Side-chain substitutions in a minibinder for Hfq

Our target is the bacterial RNA-binding protein Hfq: MQDPFLNTLRREKVPVTVFLVNGIKLQGVITSFDNYCLLLKNSVTQLVFKHAISTVMPSRNIHTGDEHHRDERPAPRSESSAPKDKE

We start from this 67-residue minibinder: MILRVKVNGREIKAYVENNIIRFTYPGRPIEIILPNPVPEDLSKEDEKEIKKAVKIAIKDIEKELSQ

Computed backbone of the complex, before any changes:
Amino acid sequence: MQDPFLNTLRREKVPVTVFLVNGIKLQGVITSFDNYCLLLKNSVTQLVFKHAISTVMPSRNIHTGDEHHRDERPAPRSESSAPKDKE
Amino acid sequence: MILRVKVNGREIKAYVENNIIRFTYPGRPIEIILPNPVPEDLSKEDEKEIKKAVKIAIKDIEKELSQ
């Protein structure tokens, strides 16, 4: 099983915050992962099982500068098609 | 508590506290973060699971080092 999101975080050495299901949060850079766990490096190396993870959140945007540039700025929500924020 | 785990012919001295297993491999501090706290009165099944976790961690560390 591949995980492009985790692989990007590992390749680009993006600092992440890993939220565990038991309420602990860890911070570091993902240096390796497999189907069941990942290694998170900071002052120590931490192995975290994926079953114990609630969320992996990058500490910065993962944007290679081309993820959604379709020649349009994100602001033009055109006049009448942006009525409700709800959804 | 302390568990001794044999991995690839080496003996790893793992310190278990709450939901964290701590040891050194090969010469740096490693922490395994478990989903549940480990009771002080380990069952044989719990002990086996912890030893498996140490083996998995060492395998991943060696994979990282070989990159």
């Amino acid at each position: 099983m591949q995980d492009p999101f985790l692989n990007t975080l590992r390749r680009e050495k993006v600092p992440v915050t890993v939220f565990l299901v038991n309420g602990i949060k860890l911070q570091g850079v993902i240096t390796s992962f497999d189907n069941y766990c990942l290694l998170l490096k900071n002052s120590v190396t931490q192995l975290v099982f994926k079953h114990a993870i609630s969320t992996v959140m990058p500490s910065r945007n993962i944007h290679t500068g081309d993820e959604h540039h379709r020649d349009e700025r994100p602001a033009p929500r055109s006049e009448s098609s942006a009525p409700k924020d709800k959804e | 508590m302390i568990l001794r785990v044999k991995v690839n012919g080496r003996e790893i001295k793992a310190y278990v506290e709450n939901n964290i297993i701590r040891f050194t491999y090969p010469g740096r501090p490693i922490e395994i973060i478990l989903p549940n706290p480990v009771p002080e009165d380990l069952s044989k099944e719990d002990e086996k699971e912890i030893k498996k976790a140490v083996k998995i961690a060492i395998k991943d560390i060696e994979k990282e080092l070989s990159q």

The site centers on a strand of Hfq running from Thr45 to Phe49. The binder's fourth strand pairs with it through backbone hydrogen bonds, while the binder's helix lies across the target's Thr31, Leu39, Leu47 and Phe49. Each trial alters the best design so far, which we'll call the incumbent. All structures and binding effects here are computed estimates that await confirmation by experiment.

The first trial changes Ile33 to Asn, Leu34 to Phe, Ala57 to Pro and Glu64 to Lys. The modeled complex suggests that these substitutions greatly loosen binding relative to the starting design. No reliable pose emerges, so we reason from the old contacts. Ile33 rests against the target's Leu26 and Gln46, where a polar amide may fit poorly, and proline at 57 could disrupt the helix where it meets the target's Leu47.

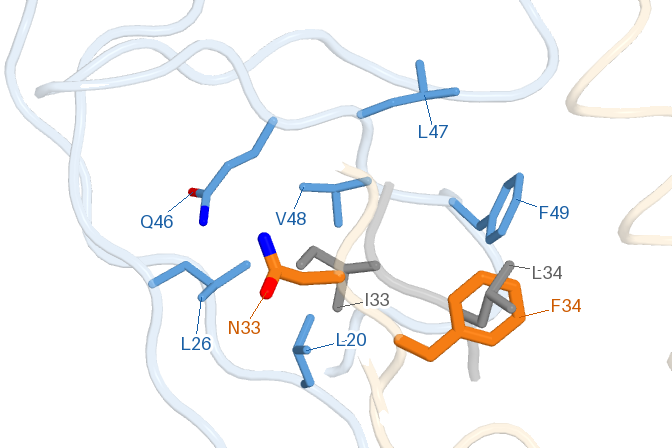
Ile33 to Asn and Leu34 to Phe near the target's Leu26, Gln46 and Phe49, with old side chains gray, new ones orange and target residues blue. In every panel, a dashed line is a polar contact in that particular model; the discussion ignores those that don't recur across predictions.

Next come Arg28 to Ala, Glu31 to Pro, Ile56 to Met and Glu64 to Asp. With these in place, the binder is predicted to fall far short of the incumbent, and it cannot be placed with confidence. The backbone of Glu31 pairs with the target's Thr45 and Leu47. Proline has no amide hydrogen to donate, which makes it a likely culprit, though it isn't tested alone.

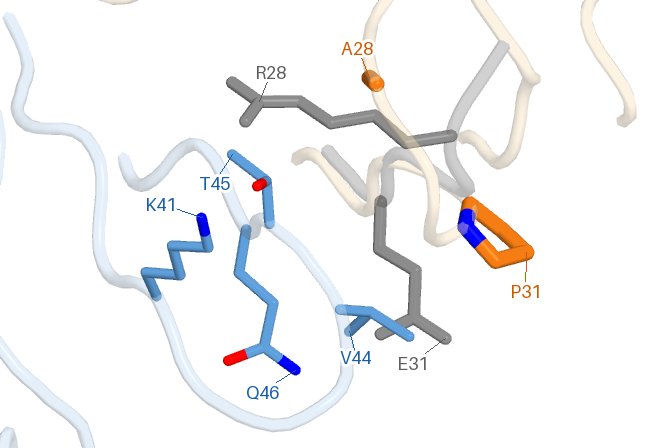
Glu31 to Pro and Arg28 to Ala, laid onto the earlier pose near the target's Lys41, Val44, Thr45 and Gln46.

When Met1 to Gly and Ala57 to Val are introduced, the computed complex is tighter, and both substitutions carry forward. Position 1 makes no lasting contact with Hfq either way. Position 57, in the helix, still meets the target's Leu47, and valine's extra methyl groups plausibly fill that space better. Elsewhere, the binder's Ile32 and Pro35 settle against the target's Phe49, and Ile33 gains a backbone hydrogen bond to it, although Glu64 loses its bond to the target's Thr31.

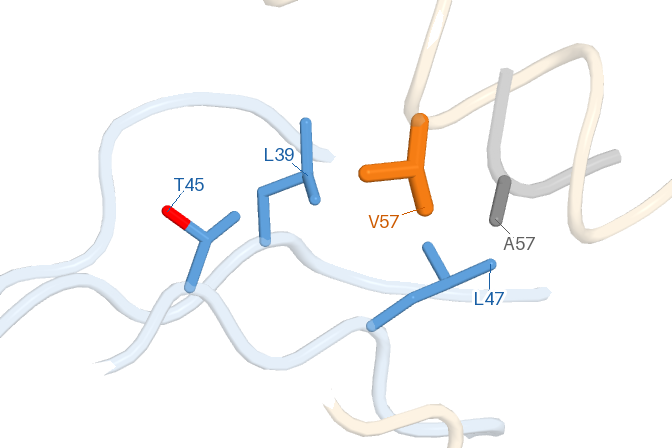
Ala57 to Val beside the target's Leu39, Thr45 and Leu47.

Now take Ile30 to Gly, Ile33 to Phe, Ala53 to Ser and Asp60 to Glu. The model suggests that this set tightens binding, and it becomes the incumbent. Phe33 keeps isoleucine's contacts with the target's Leu26, Gln46 and Val48, and its larger ring also reaches the hydrophobic Leu20 and Ile24. Glu60, one carbon longer than aspartate, stays on the target's Leu39 while meeting Thr45 and hydrogen-bonding to Thr31. The binder's Arg28 also gains a hydrogen bond to the target's Asn42 backbone and contact with Thr45. Gly30 and Ser53 only graze Hfq, so Phe33 and Glu60 seem the likelier contributors, but we can't separate them.

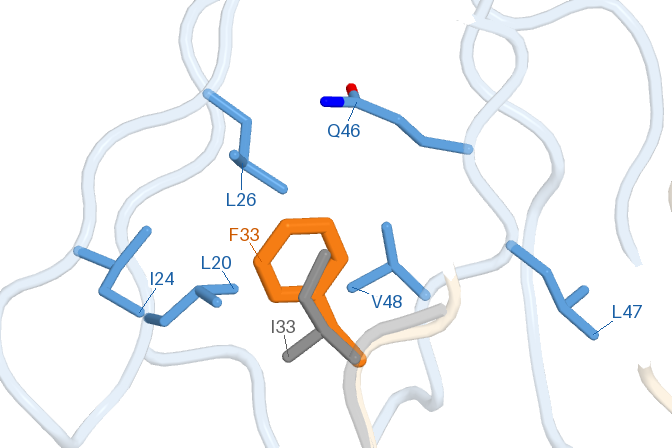
Ile33 to Phe among the target's Leu20, Ile24, Leu26 and Val48, with the old binder laid onto the new pose.

The fifth trial brings Arg28 to Asn, Phe33 to Asn, Leu34 to His and Glu49 to Gln. So altered, the binder is expected to bind far more weakly than the incumbent. The pose shifts and position 28 lets go of Hfq. Asn33 keeps the backbone pairing but loses the target's Ile24, Leu26 and Gln46, while His34 still lies against the target's Phe49. Pairing apparently cannot make up for lost side-chain packing.

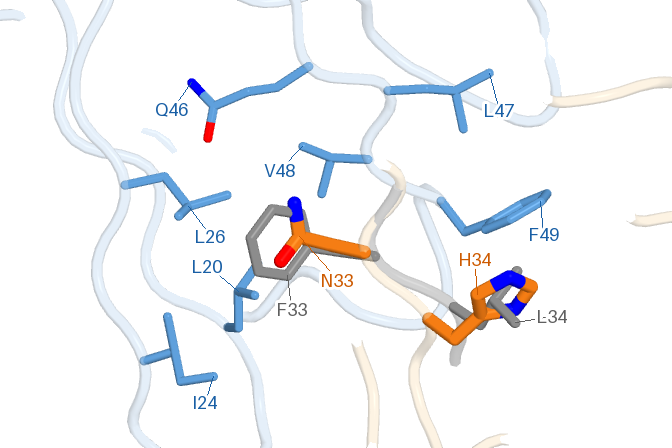
Phe33 to Asn and Leu34 to His near the target's Leu20, Ile24, Leu26 and Phe49.

When we introduce Lys6 to Thr and Asn18 to Gly, predicted binding is about the same, and the incumbent stays. These positions lie in the binder's first strand and a loop, and neither holds a contact with Hfq before or after, which probably explains their tolerance.

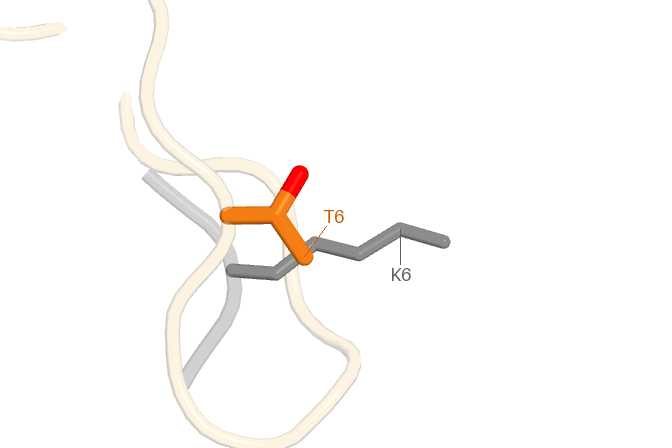
Lys6 to Thr, with no target residue close enough to be drawn.

For Lys13 to Val and Glu49 to Ile, the modeled complex suggests essentially unchanged binding, and neither is kept. Position 13, on the second strand, doesn't engage Hfq. The new isoleucine on the helix just brushes the target's Phe49, presumably burying too little surface to matter.

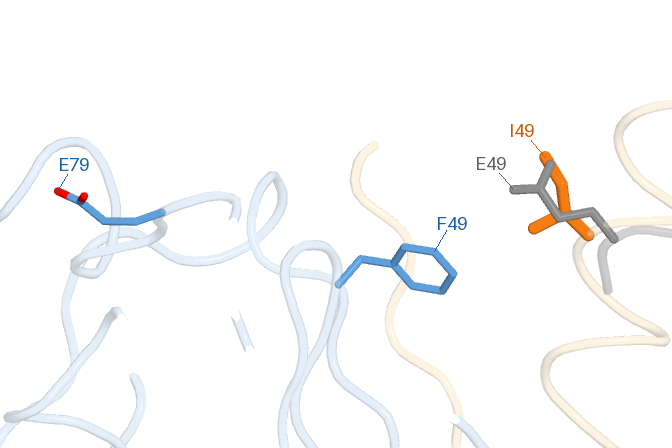
Glu49 to Ile near the target's Phe49 and Glu79.

With Asn19 to Asp, Ile32 to Met, Phe33 to Val and Glu60 to Asp in place, the binder is predicted to trail the incumbent badly, and its position on Hfq is uncertain. In the incumbent, Asn19 hydrogen-bonds to the target's Asn22, and Ile32 lies against its Leu47 and Phe49, so both changes disturb contact residues. The other two shorten side chains, perhaps putting the target's Leu20 and Ile24 beyond position 33, and its Thr31 beyond position 60.

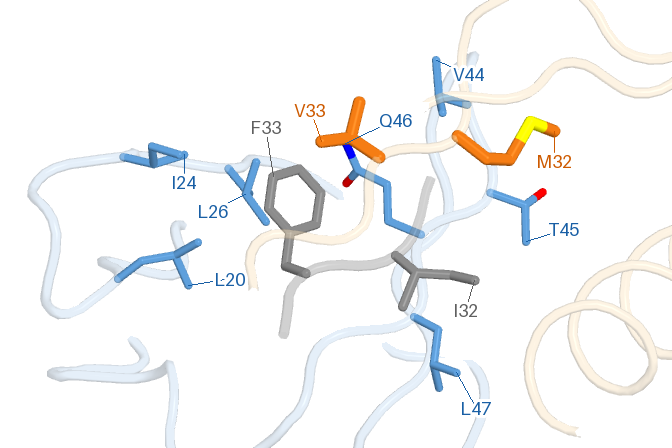
Phe33 to Val and Ile32 to Met, laid onto the earlier pose near the target's Leu20, Ile24, Leu26 and Leu47.

When Ser53 to Val and Ile56 to Met go into the helix, the computed complex is much weaker. Val53 gains packing against the target's Leu47 and Phe49, but Met56 nearly loses Leu47. Meanwhile the binder's Arg28 releases the target's Asn42 and Thr45, and Glu60 loses its bond to the target's Thr31. Added bulk here may change how the whole helix sits.

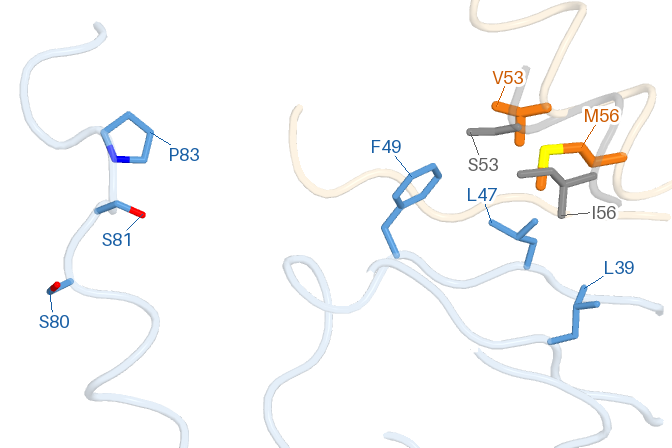
Ile56 to Met and Ser53 to Val near the target's Leu39, Leu47 and Phe49.

The tenth trial combines Glu31 to Gln, Leu34 to Ile, Val57 to Ser and Glu64 to Trp. The model points to far looser binding than the incumbent's. The binder shifts, and Gln31 keeps only its backbone bond to the target's Leu47, losing Val44, Thr45 and Gln46. Ile34 leaves the target's Phe49, and Ser57 and Trp64 hold no steady contact. Small, polar serine is probably a poor replacement for valine, but the losses are too widespread to assign.

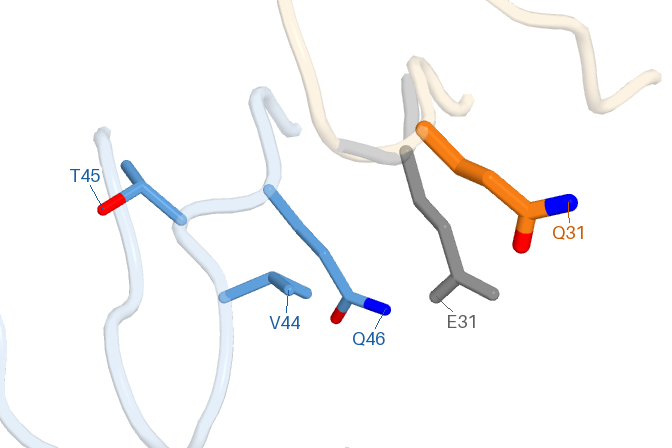
Glu31 to Gln beside the target's Val44, Thr45 and Gln46.

Carrying Arg28 to Gln, Gly30 to Asp, Glu31 to Leu and Ile61 to Tyr, the binder is expected to underperform the incumbent by a wide margin. There is no trustworthy structure to inspect. Still, leucine cannot make Glu31's side-chain hydrogen bond to the target's Gln46, and glutamine may lack the reach of Arg28 toward the target's Asn42.

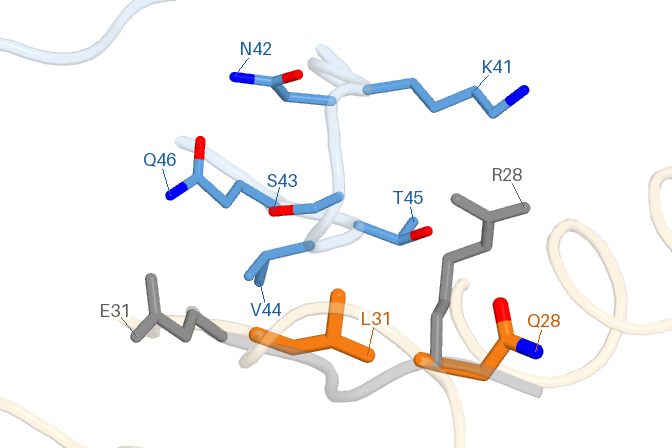
Glu31 to Leu and Arg28 to Gln, laid onto the earlier pose along the target's Lys41 through Gln46.

When Glu49 to Gln and Glu64 to Asp are introduced, the modeled complex is about as tight as before, and the incumbent stands. Gln49 doesn't engage Hfq. Asp64 stays against the target's Lys41 and adds a salt bridge to it. Surface ion pairs often gain little because they compete with water, which may be the case here.

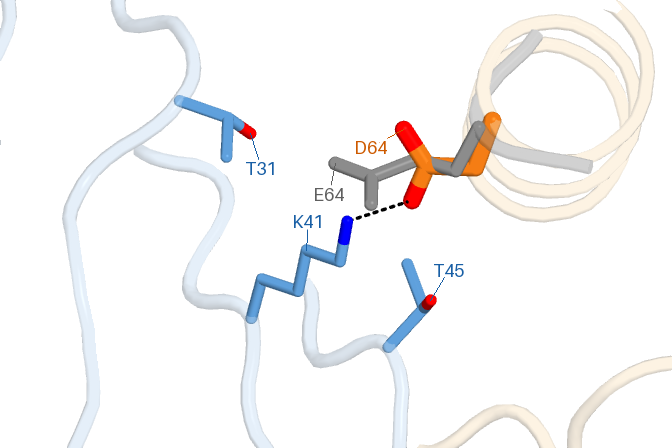
Glu64 to Asp near the target's Thr31, Lys41 and Thr45.

Now consider Glu31 to Trp with Ile61 to Tyr. The model suggests that this pair sharply loosens binding, and it gives no dependable pose. In the incumbent, both positions meet the target's Thr45, one from the strand and one from the helix. Large rings may crowd that spot, and tryptophan also removes the carboxylate that bonds to the target's Gln46.

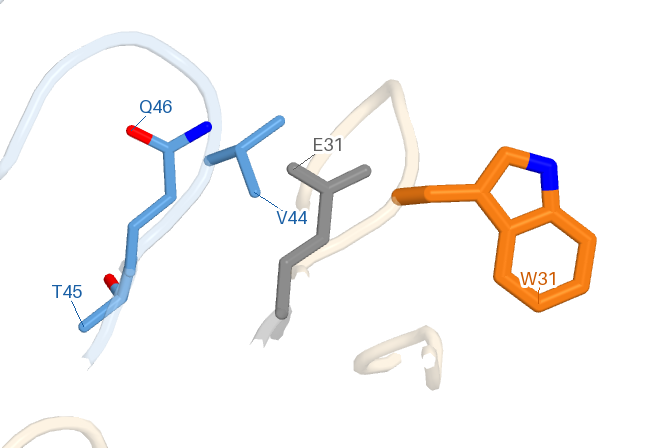
Glu31 to Trp, laid onto the earlier pose beside the target's Val44, Thr45 and Gln46.

With Ile20 to Thr, Glu49 to Lys, Ile61 to Tyr and Glu64 to Lys in place, predicted binding falls far below the incumbent's. Positions 20 and 49 remain marginal to the interface. Tyr61 adds a hydrogen bond to the target's Thr45 backbone, yet the binder's Arg28 loses both that threonine and the target's Asn42. Lys64 also puts a positive charge beside the target's Lys41, so repulsion and crowding could both contribute.

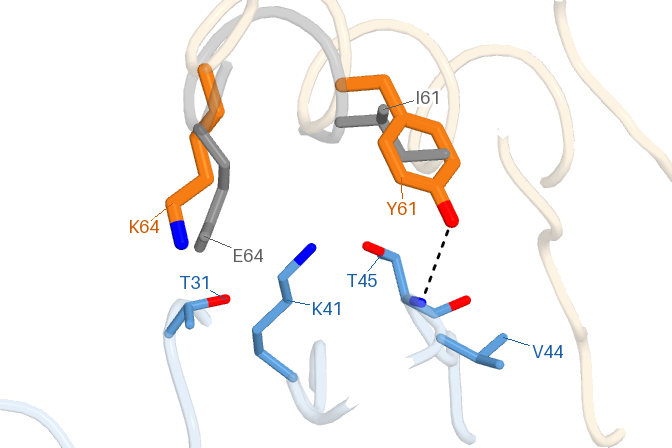
Ile61 to Tyr and Glu64 to Lys near the target's Thr31, Lys41, Val44 and Thr45.

When we introduce Glu49 to Asn and Ile61 to His, the computed complex is weaker. Position 49 makes no steady contact and has tolerated other substitutions, so suspicion falls on His61. It hydrogen-bonds to the target's Thr45, but Arg28 again loses the target's Asn42 and Thr45, and Glu64 leaves the target's Lys41. A ring here seems to cost its neighbors more than it adds.

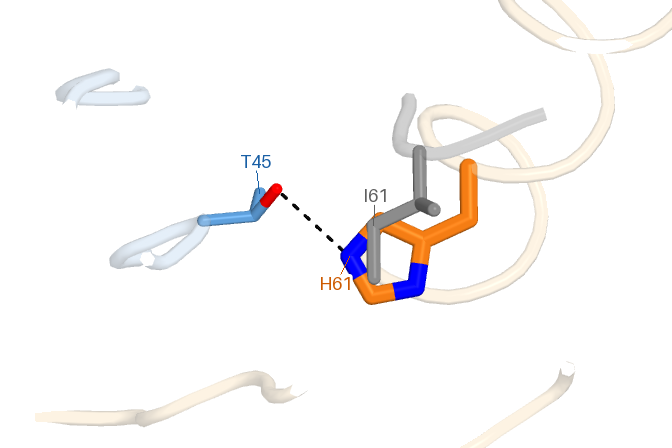
Ile61 to His beside the target's Thr45.

For Glu31 to Lys, Phe33 to Leu, Pro35 to Leu and Ile61 to Phe, the model suggests much looser binding than the incumbent's. The arrangement of the complex is unresolved, so new contacts can't explain it. The set reverses the charge at 31, shrinks 33, enlarges 61 and removes a rigid loop proline that rests on the target's Phe49, His51 and Ala52. Any of these could matter.

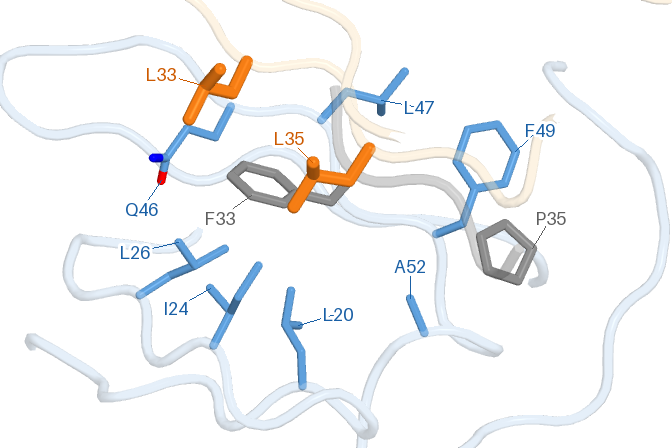
Phe33 to Leu and Pro35 to Leu, laid onto the earlier pose near the target's Leu20, Ile24, Phe49 and Ala52.

With Arg28 to Leu and Pro29 to Glu, the binder is predicted to lag far behind the incumbent. Glu29 preserves proline's contact with the target's Val44 and its backbone bond to Thr45, whereas Leu28 disengages from Hfq. I infer that arginine's reach and hydrogen bonding are worth having, even near the like charge of the target's Lys41, though proline's rigidity may also be missed.

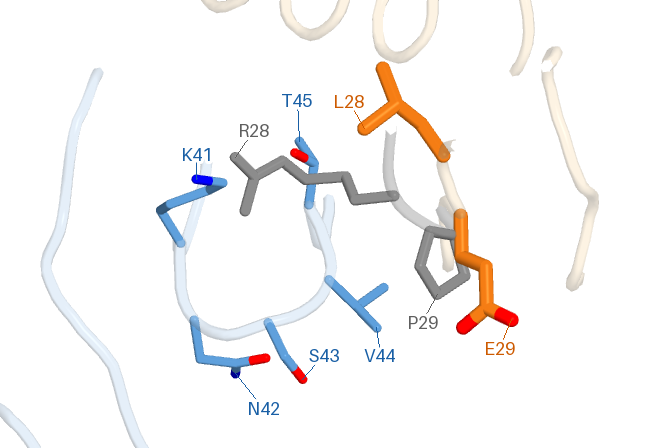
Arg28 to Leu and Pro29 to Glu along the target's Lys41 through Thr45.

When Val57 to Met and Glu60 to Arg are introduced, the modeled complex is far weaker. Met57 extends its packing to the target's Leu39 and Gln46, and Arg60 forms a salt bridge with the target's Asp34. But position 60 gives up the target's Thr31 and Thr45, Glu64 moves from the target's Lys41 to Thr31, and Arg28 loses the target's Asn42 and Thr45. The longer side chains may make their contacts at the expense of the surrounding fit.

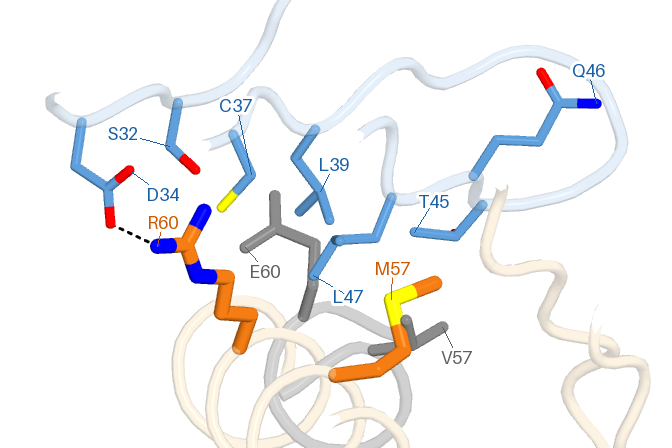
Glu60 to Arg and Val57 to Met near the target's Asp34, Leu39, Thr45 and Leu47.

The best design is therefore the one from the fourth trial, carrying Met1 to Gly, Ile30 to Gly, Ile33 to Phe, Ala53 to Ser, Ala57 to Val and Asp60 to Glu. Its interface is modeled with confidence, and it is predicted to bind far better than the starting design.

Here is its sequence: GILRVKVNGREIKAYVENNIIRFTYPGRPGEIFLPNPVPEDLSKEDEKEIKKSVKIVIKEIEKELSQ

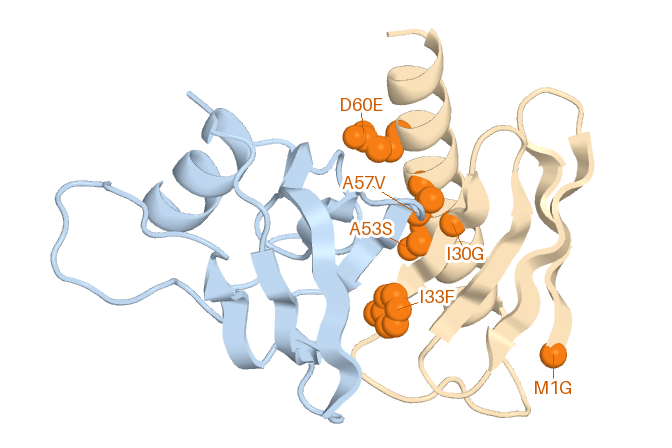
The whole final complex, with Hfq pale blue, the binder pale orange and side chains that differ from the start as orange spheres.

So what does Hfq want from a binder? The predictions favor a strand whose backbone, at positions 29, 31 and 33, pairs with the target's Thr45, Leu47 and Phe49. Along it, they favor phenylalanine at 33 to cover the target's Leu20, Ile24 and Leu26, glutamate at 31 to bond with its Gln46, and arginine at 28 to reach its Asn42 backbone. The binder's nonpolar Ile32, Leu34 and Pro35 gather around the target's Phe49. On the helix, the favored pattern is a small residue at 53, branched hydrophobic residues at 56, 57 and 61 over the target's Leu47 and Thr45, glutamate at 60 for its Thr31, and either acidic residue at 64 beside its Lys41.

Because substitutions come in groups, these individual preferences remain inferences. With that caution, the predictions argue against proline at 31 or 57, smaller or polar residues at 33, rings at 61, positive charge at 60 or 64, and extra helix bulk that wins a local contact while unsettling Arg28.